Antibody variants against a helix-turn-helix transcriptional regulator

A glutamine stands out from a helix of this alphaproteobacterial helix-turn-helix transcriptional regulator, with arginines and leucines around it. The starting antibody Fv meets it with both the heavy chain (HC) and the light chain (LC). All structures and outcomes here are computed, and none has been checked by experiment.

Target sequence: MAKREIPSTKRILARNLRQLRLARGFSQDDLAAEAGLRQALISAIEVGTANPTLDSLDRVASALKIDLSILLDRAAR

Starting Fv: VH: QVQLQESGPGLVKPSQTLSLTCSFSGFSLDNFFVILGWIRQPSGKGLEWLAHINYIDRKHYNPSLKSRLTISKDTSKNQVSLKITSVTAADTAVYFCAHMEFPYAESTYWGQGTLVTVSS VL: DIQMTQSTSSLSASVGDRVTITCRASQSIDDDLNWYQQKPGKAVKLLIYYADGLASGVPSRFSGSGSGTDYTLTISSLQQEDFATYFCQQIYGSTLTFGQGTKLEIK

Backbone model:
Amino acid sequence: MAKREIPSTKRILARNLRQLRLARGFSQDDLAAEAGLRQALISAIEVGTANPTLDSLDRVASALKIDLSILLDRAAR
Amino acid sequence: QVQLQESGPGLVKPSQTLSLTCSFSGFSLDNFFVILGWIRQPSGKGLEWLAHINYIDRKHYNPSLKSRLTISKDTSKNQVSLKITSVTAADTAVYFCAHMEFPYAESTYWGQGTLVTVSS
Amino acid sequence: DIQMTQSTSSLSASVGDRVTITCRASQSIDDDLNWYQQKPGKAVKLLIYYADGLASGVPSRFSGSGSGTDYTLTISSLQQEDFATYFCQQIYGSTLTFGQGTKLEIK
């Protein structure tokens, strides 16, 4: 009996952002600076407590040099 | 498709520097999803992550060993290298090279490992 | 630094048994955890990624579960080829630490 839930969008975003940030070698401060955002927002996204704006997500995707759809890609699971 | 092959000296004397090379194929470190790293396993013991490096040459080291570790890459040769300075018998282990891809963690591949013995 | 603890270093079981192996993180890791199988003389094999994702080619008797700090690998009906050491690894932080391993011995 496997417990398999469909993760919320915030949970998928949190995981993908953390993994992409780490793969790029960014600290949360590094990514925040590159995206023009506050570190506290990056932290809250990665914990799953933020409801970020589309503008904020566009800035994150641009800083990571990816299409926004990769941040929300459920196929990573 | 992804292949990783470790090479090392086999035997190293205490206080010397241990040098390891990972030769790889089937992927490129210019792929921004990929990291390549080193893991070791002393005989009869667990796995210890040592270091990893990404496409823009950003590096992360195990904090307990950081002062002794250097990871580097040579993209033109498809190689990643690890140096461990001032070795002791505690550095005797099998050393593995590993490929990981984030956020696509299913794409994780390990080399077969190479034994390094530190002995006088 | 995130420490991973596998409290059982060795476990004995019989073919056909249901086996559970546990792994605890020193902080919440939000399902960012892999499970590996290591057999003597063989390459380390990924079994489970992101706590519950079954890797390609891994038999369906293997499953992963858990959340937060507590994670479990389950083998629903143990086979002789499942004699191995099992490791968890957190992939939440940059240090990618492993549990100490659980050696599964078949009676």

Numbering runs sequentially along each chain. Antibody residues are marked HC or LC, and unmarked residues belong to the target. Each round is compared with the baseline, the best design so far.

1. HC isoleucine 35 to leucine is paired with LC aspartate 52 to serine. The isoleucine grazes Ala23, and the aspartate, in CDR-L2, forms a salt bridge with Arg77. Predicted binding is weaker, so the start remains the baseline. No reliable pose emerges. Losing the charge pair may matter, but the two mutations cannot be separated.

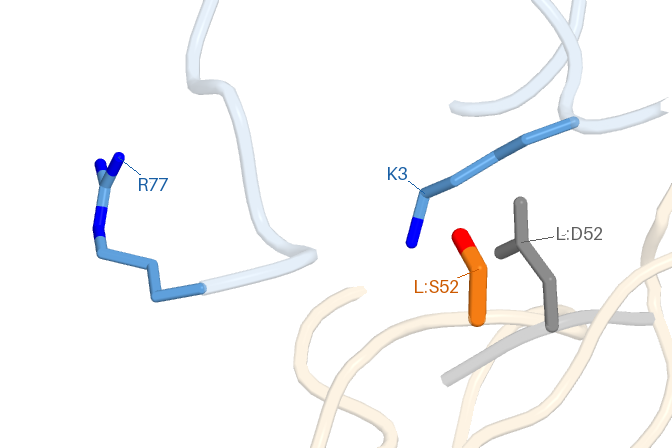
LC aspartate 52 to serine, with the old side chain gray, the new one orange, and target Lys3 and Arg77 blue. Only one of the repeated predictions is pictured each time, with dashes for its possible hydrogen bonds; some don't hold up in repeat predictions, and the text doesn't count them.

2. LC isoleucine 91 to glutamine changes a CDR-L3 residue whose backbone hydrogen-bonds to Gln19. The mutation is expected to hurt and is dropped. The modelled pose is uncertain, and a backbone bond alone does not explain a side-chain preference.

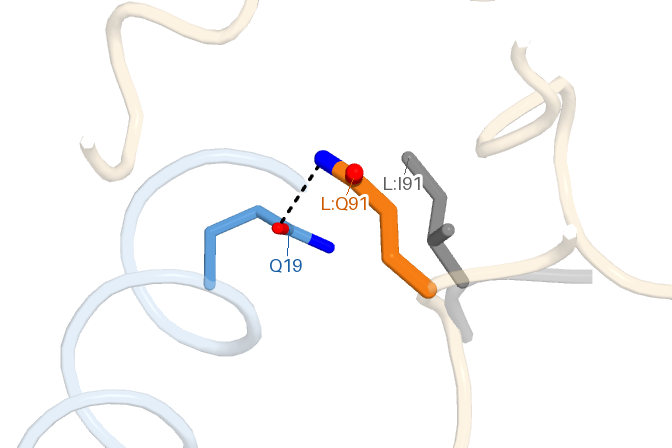
LC isoleucine 91 to glutamine, beside target Gln19.

3. LC aspartate 31 to glycine replaces a CDR-L1 side chain that forms a salt bridge with Arg11. Predicted binding is essentially unchanged, and the baseline stays. The glycine only brushes Arg15, which suggests that this peripheral salt bridge contributes little.

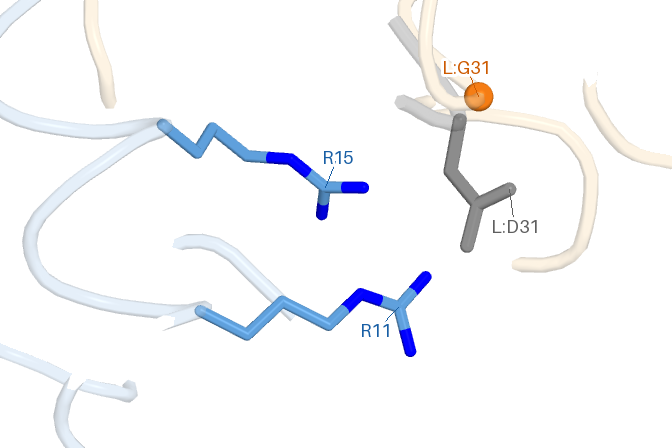
LC aspartate 31 to glycine, with target Arg11 and Arg15.

4. HC phenylalanine 102 to tryptophan enlarges a CDR-H3 ring that rests against Gln19. The predicted effect is negative, and phenylalanine stays. The variant cannot be placed with confidence, though the double ring may be too bulky to sit against the helix.

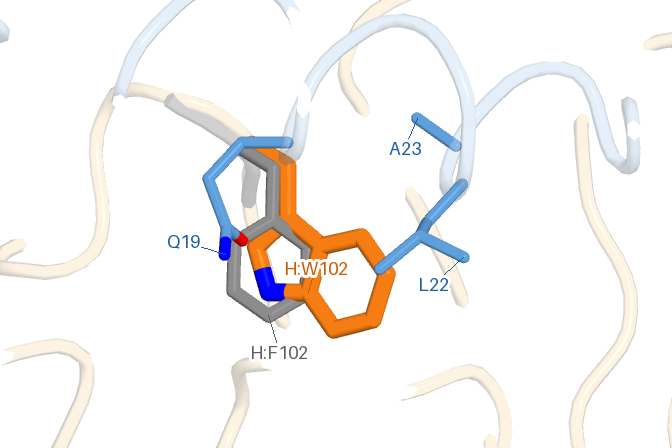
HC phenylalanine 102 to tryptophan, near target Gln19, Leu22 and Ala23.

5. HC tyrosine 55 to glutamate comes with LC glycine 53 to asparagine. The CDR-H2 tyrosine lies against Arg24 and hydrogen-bonds to it, while the CDR-L2 glycine has no steady contact. The pair is predicted to strengthen binding and enters the baseline. HC Glu55 only skims Arg24, LC Asn53 lightly touches Arg77, and HC Phe33 shifts from Ile70 toward Ala23 and Arg24. These contacts offer no clear explanation, and neither mutation can be credited alone.

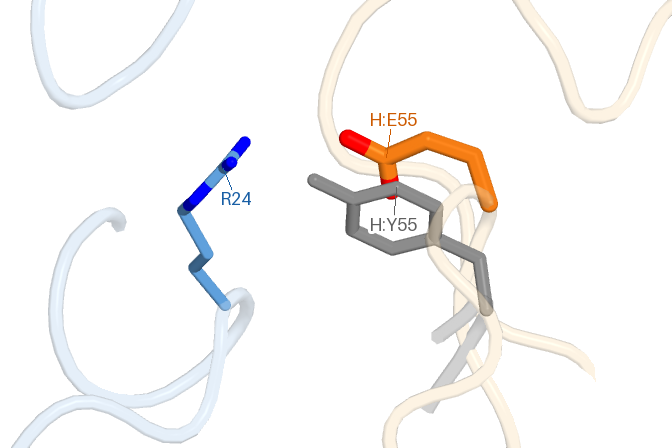
HC tyrosine 55 to glutamate, beside target Arg24.

6. HC phenylalanine 32 to proline alters a CDR-H1 residue that now leans on Ile70. Predicted binding is stronger, and the proline is carried forward. It scarcely reaches Arg24, but elsewhere HC Pro103 gains contact with Ala75 and LC Asp32 pairs with Arg18, while some other contacts lapse. Proline restricts the backbone, so the benefit may come from loop shape.

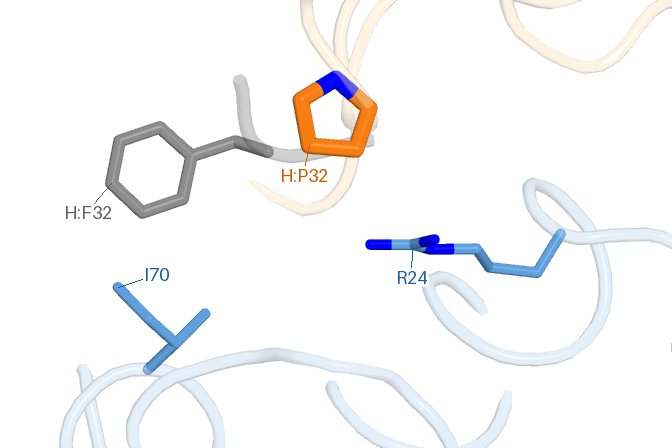
HC phenylalanine 32 to proline, with target Arg24 and Ile70.

7. HC phenylalanine 102 to aspartate puts a short acid in place of the ring against Gln19. This is predicted to weaken binding sharply and is not kept. There is no dependable pose to inspect. Aspartate probably offers too little nonpolar surface, and burying its charge would be costly.

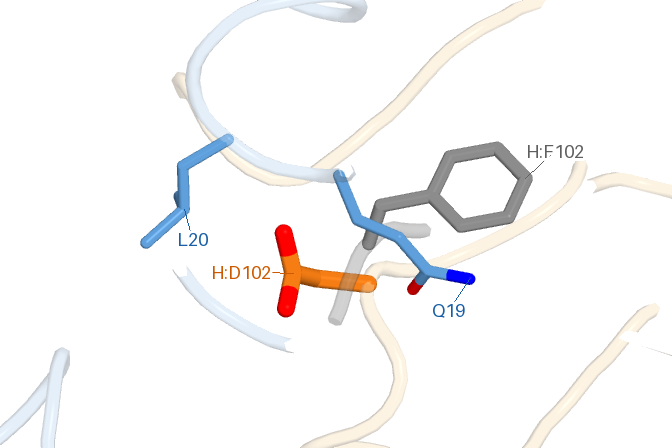
HC phenylalanine 102 to aspartate, laid onto the earlier design's pose, with target Gln19 and Leu20.

8. HC phenylalanine 33 to methionine changes the CDR-H1 residue lying on Leu20, Ile66 and Ile70. The mutation is expected to help greatly and joins the baseline. Methionine keeps Leu20 and Ile70, while neighbouring HC Pro32 settles against Lys65 and Ile66, and HC Asn54 gains a hydrogen bond to the Arg24 backbone. A flexible side chain likely fits this hydrophobic patch better than a rigid ring, letting nearby residues approach.

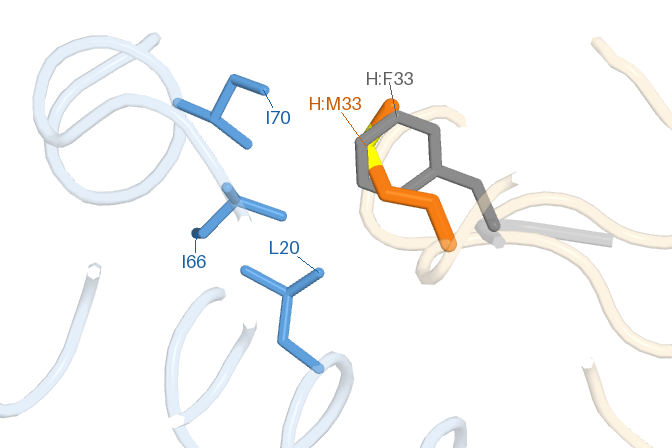
HC phenylalanine 33 to methionine, with target Leu20, Ile66 and Ile70.

9. This round combines HC asparagine 54 to phenylalanine, HC glutamate 55 to tyrosine and LC glycine 93 to threonine. The asparagine hydrogen-bonds to the backbone of Ala23 and Arg24, the glutamate forms a salt bridge with Arg24, and the glycine grazes Leu22. The predicted effect is positive, and all three are kept. HC Phe54 covers Ala23, Arg24 and Gly25, the restored HC Tyr55 lies against Arg24 and Lys65, and LC Thr93 still only grazes Leu22. Aromatic packing over the helix end may outweigh the lost polar bonds, although no mutation is tested alone.

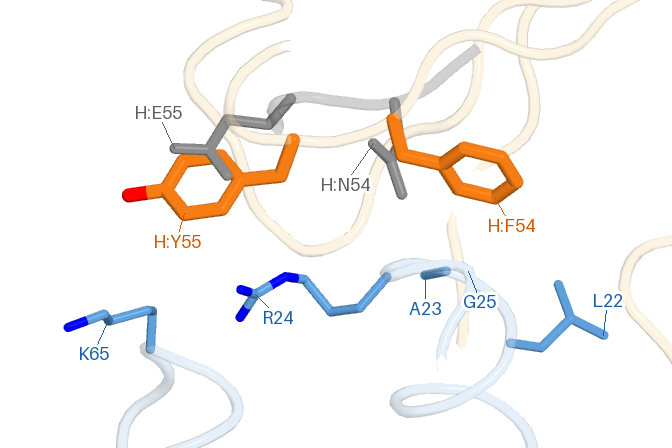
HC asparagine 54 to phenylalanine and HC glutamate 55 to tyrosine, around target Ala23, Arg24, Gly25 and Lys65.

10. HC proline 103 to isoleucine accompanies LC isoleucine 91 to threonine. The CDR-H3 proline nestles among Asn16, Leu20, Ile70 and Ala75, and LC Ile91 bonds to Gln19 through its backbone. Predicted binding is much weaker, so the baseline stands. LC Thr91 keeps that bond, while HC Ile103 touches Asn16, Gln19 and Leu20 but loses Ile70 and Ala75. The loop may need proline's shape, though either mutation could be responsible.

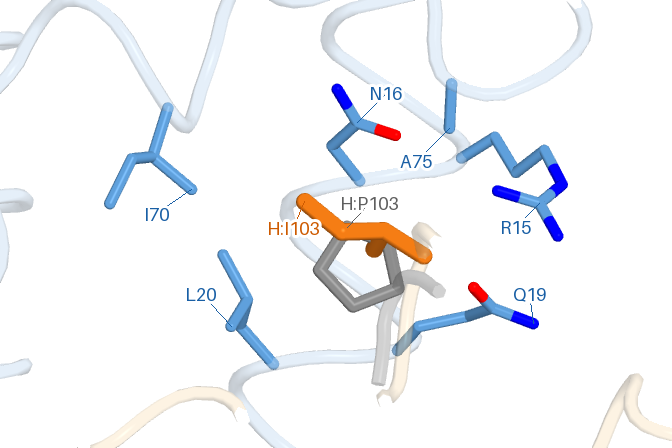
HC proline 103 to isoleucine, among target Asn16, Gln19, Leu20, Ile70 and Ala75.

11. HC phenylalanine 102 to valine shortens a side chain that now spans Gln19, Leu22 and Ala23. It is expected to hurt considerably and is set aside. Valine reaches only Ala23, and HC Met33 loses contact with Leu20. It seems too small to cover this stretch of helix.

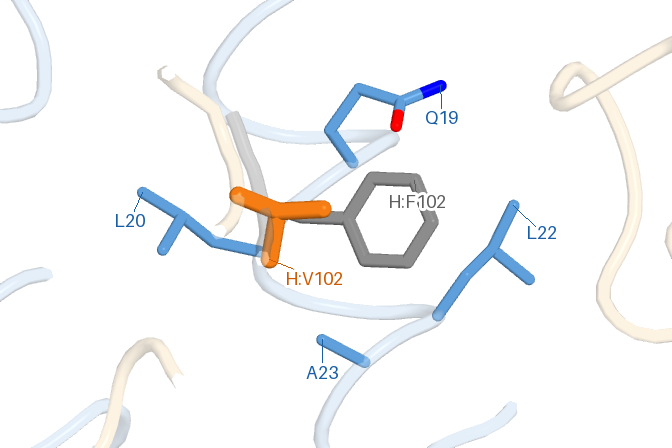
HC phenylalanine 102 to valine, facing target Gln19, Leu22 and Ala23.

12. HC proline 103 to valine, LC aspartate 30 to asparagine and LC tyrosine 50 to threonine are made together. The proline touches Asn16, Leu20, Ile70 and Ala75, and the aspartate pairs with Arg18. The tyrosine lies along Arg15 and Gln19, hydrogen-bonding to the latter. The predicted effect is strongly negative, and none is retained. No trustworthy pose results. Altered loop shape, lost charge and lost ring surface could each contribute.

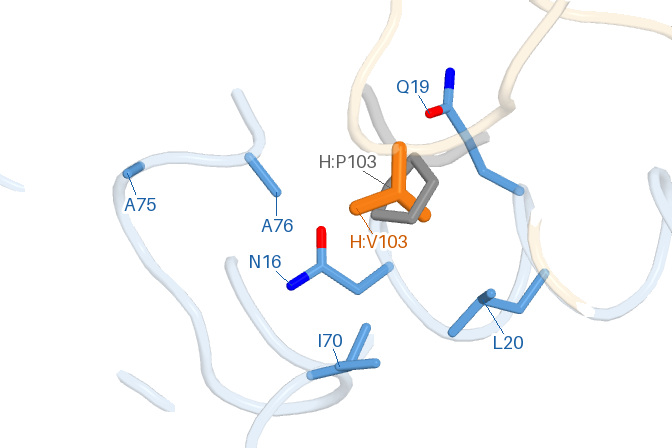
HC proline 103 to valine, with target Asn16, Leu20, Ile70 and Ala75.

13. HC phenylalanine 54 to leucine is combined with HC proline 103 to leucine. The ring covers Ala23 through Gly25, and the proline links Asn16 and Leu20 with Ile70 and Ala75. Together they are predicted to weaken binding greatly, leaving the baseline as it is. HC Leu54 merely brushes Leu22. HC Leu103 gains packing and a backbone hydrogen bond with Gln19 but, like isoleucine, gives up Ile70 and Ala75. Lost packing at either position could explain the result.

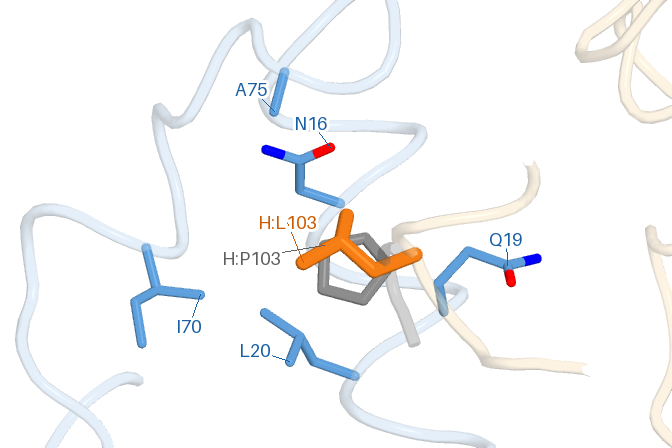
HC proline 103 to leucine, among target Asn16, Gln19, Leu20, Ile70 and Ala75.

14. LC serine 94 to arginine lengthens a CDR-L3 residue in faint contact with Leu22. Predicted binding is weaker, and serine stays. The arginine forms a salt bridge with target Asp30 and a hydrogen bond to the Gly25 backbone, which does not account for the decline. HC Arg58 already engages both partners in the baseline, so the arginines may compete.

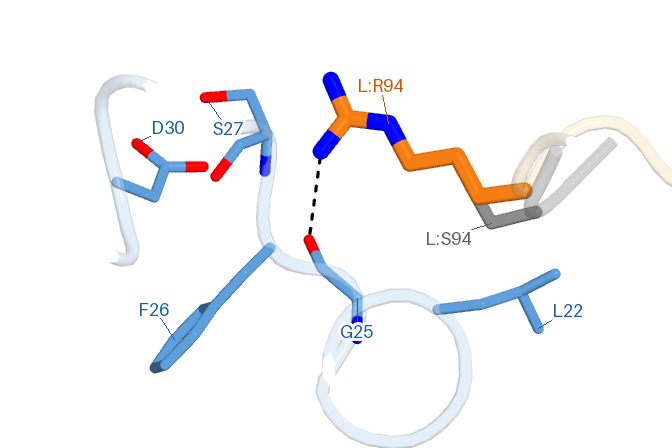
LC serine 94 to arginine, near target Leu22, Gly25 and Asp30.

15. HC phenylalanine 102 to tyrosine adds a hydroxyl to the ring over Gln19, Leu22 and Ala23. The mutation is expected to hurt severely and is dropped. Tyrosine retains Gln19 and Ala23 but loses Leu22, while HC Ile35 also leaves Leu22 and HC Met33 leaves Leu20. There may be no room for the polar hydroxyl without displacing neighbours.

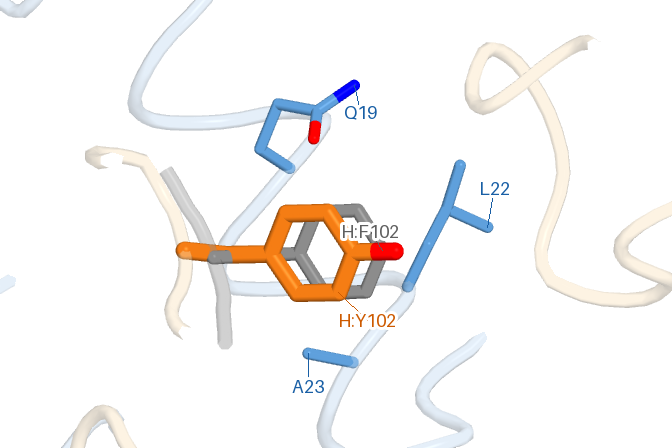
HC phenylalanine 102 to tyrosine, against target Gln19, Leu22 and Ala23.

16. HC threonine 108 to valine is paired with LC isoleucine 91 to threonine. HC Thr108, in CDR-H3, has no lasting target contact, and the LC Ile91 backbone bonds to Gln19. Predicted binding is far weaker, and neither is adopted. The pose is too uncertain to read. Every variant replacing LC Ile91 fares worse, hinting that it supports the loops, but HC Val108 may share the blame.

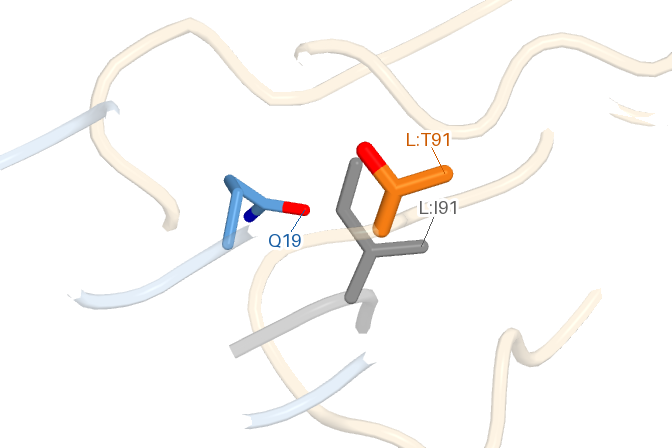
LC isoleucine 91 to threonine, beside target Gln19.

The best design overall comes from round 9, with predicted binding far stronger than the start's and a confidently modelled interface. It differs from the start by HC Pro32, HC Met33, HC Phe54, LC Asn53 and LC Thr93.

Final Fv: VH: QVQLQESGPGLVKPSQTLSLTCSFSGFSLDNPMVILGWIRQPSGKGLEWLAHIFYIDRKHYNPSLKSRLTISKDTSKNQVSLKITSVTAADTAVYFCAHMEFPYAESTYWGQGTLVTVSS VL: DIQMTQSTSSLSASVGDRVTITCRASQSIDDDLNWYQQKPGKAVKLLIYYADNLASGVPSRFSGSGSGTDYTLTISSLQQEDFATYFCQQIYTSTLTFGQGTKLEIK

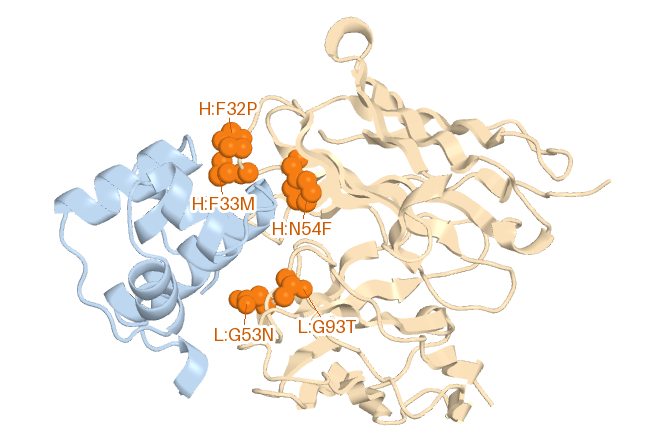
The final complex, with the target pale blue, the antibody pale orange, and side chains that differ from the start as orange spheres.

The predictions favor a closely fitted nonpolar centre over target Gln19 to Ala23. At HC 102 they prefer phenylalanine to the larger, smaller, acidic and hydroxylated alternatives tried. On Leu20 and Ile70 they favor flexible methionine at HC 33, with proline beside it at HC 32. Proline also appears preferred at HC 103, and aromatic rings at HC 54 and HC 55 appear to suit the helix end around Arg24, although that evidence comes from combined mutations.

Polar contacts surround this centre. LC Asp30 and LC Asp32 face the Arg15 and Arg18 patch, and HC Arg58 pairs with target Asp30. Gln19 hydrogen-bonds with LC Asp32, LC Tyr50 and the backbone of LC Ile91.

The predictions argue against replacing HC Phe102 or HC Pro103, putting a polar side chain at LC 91, or adding arginine at LC 94. They appear to reward fit at the centre more than extra salt bridges at the rim.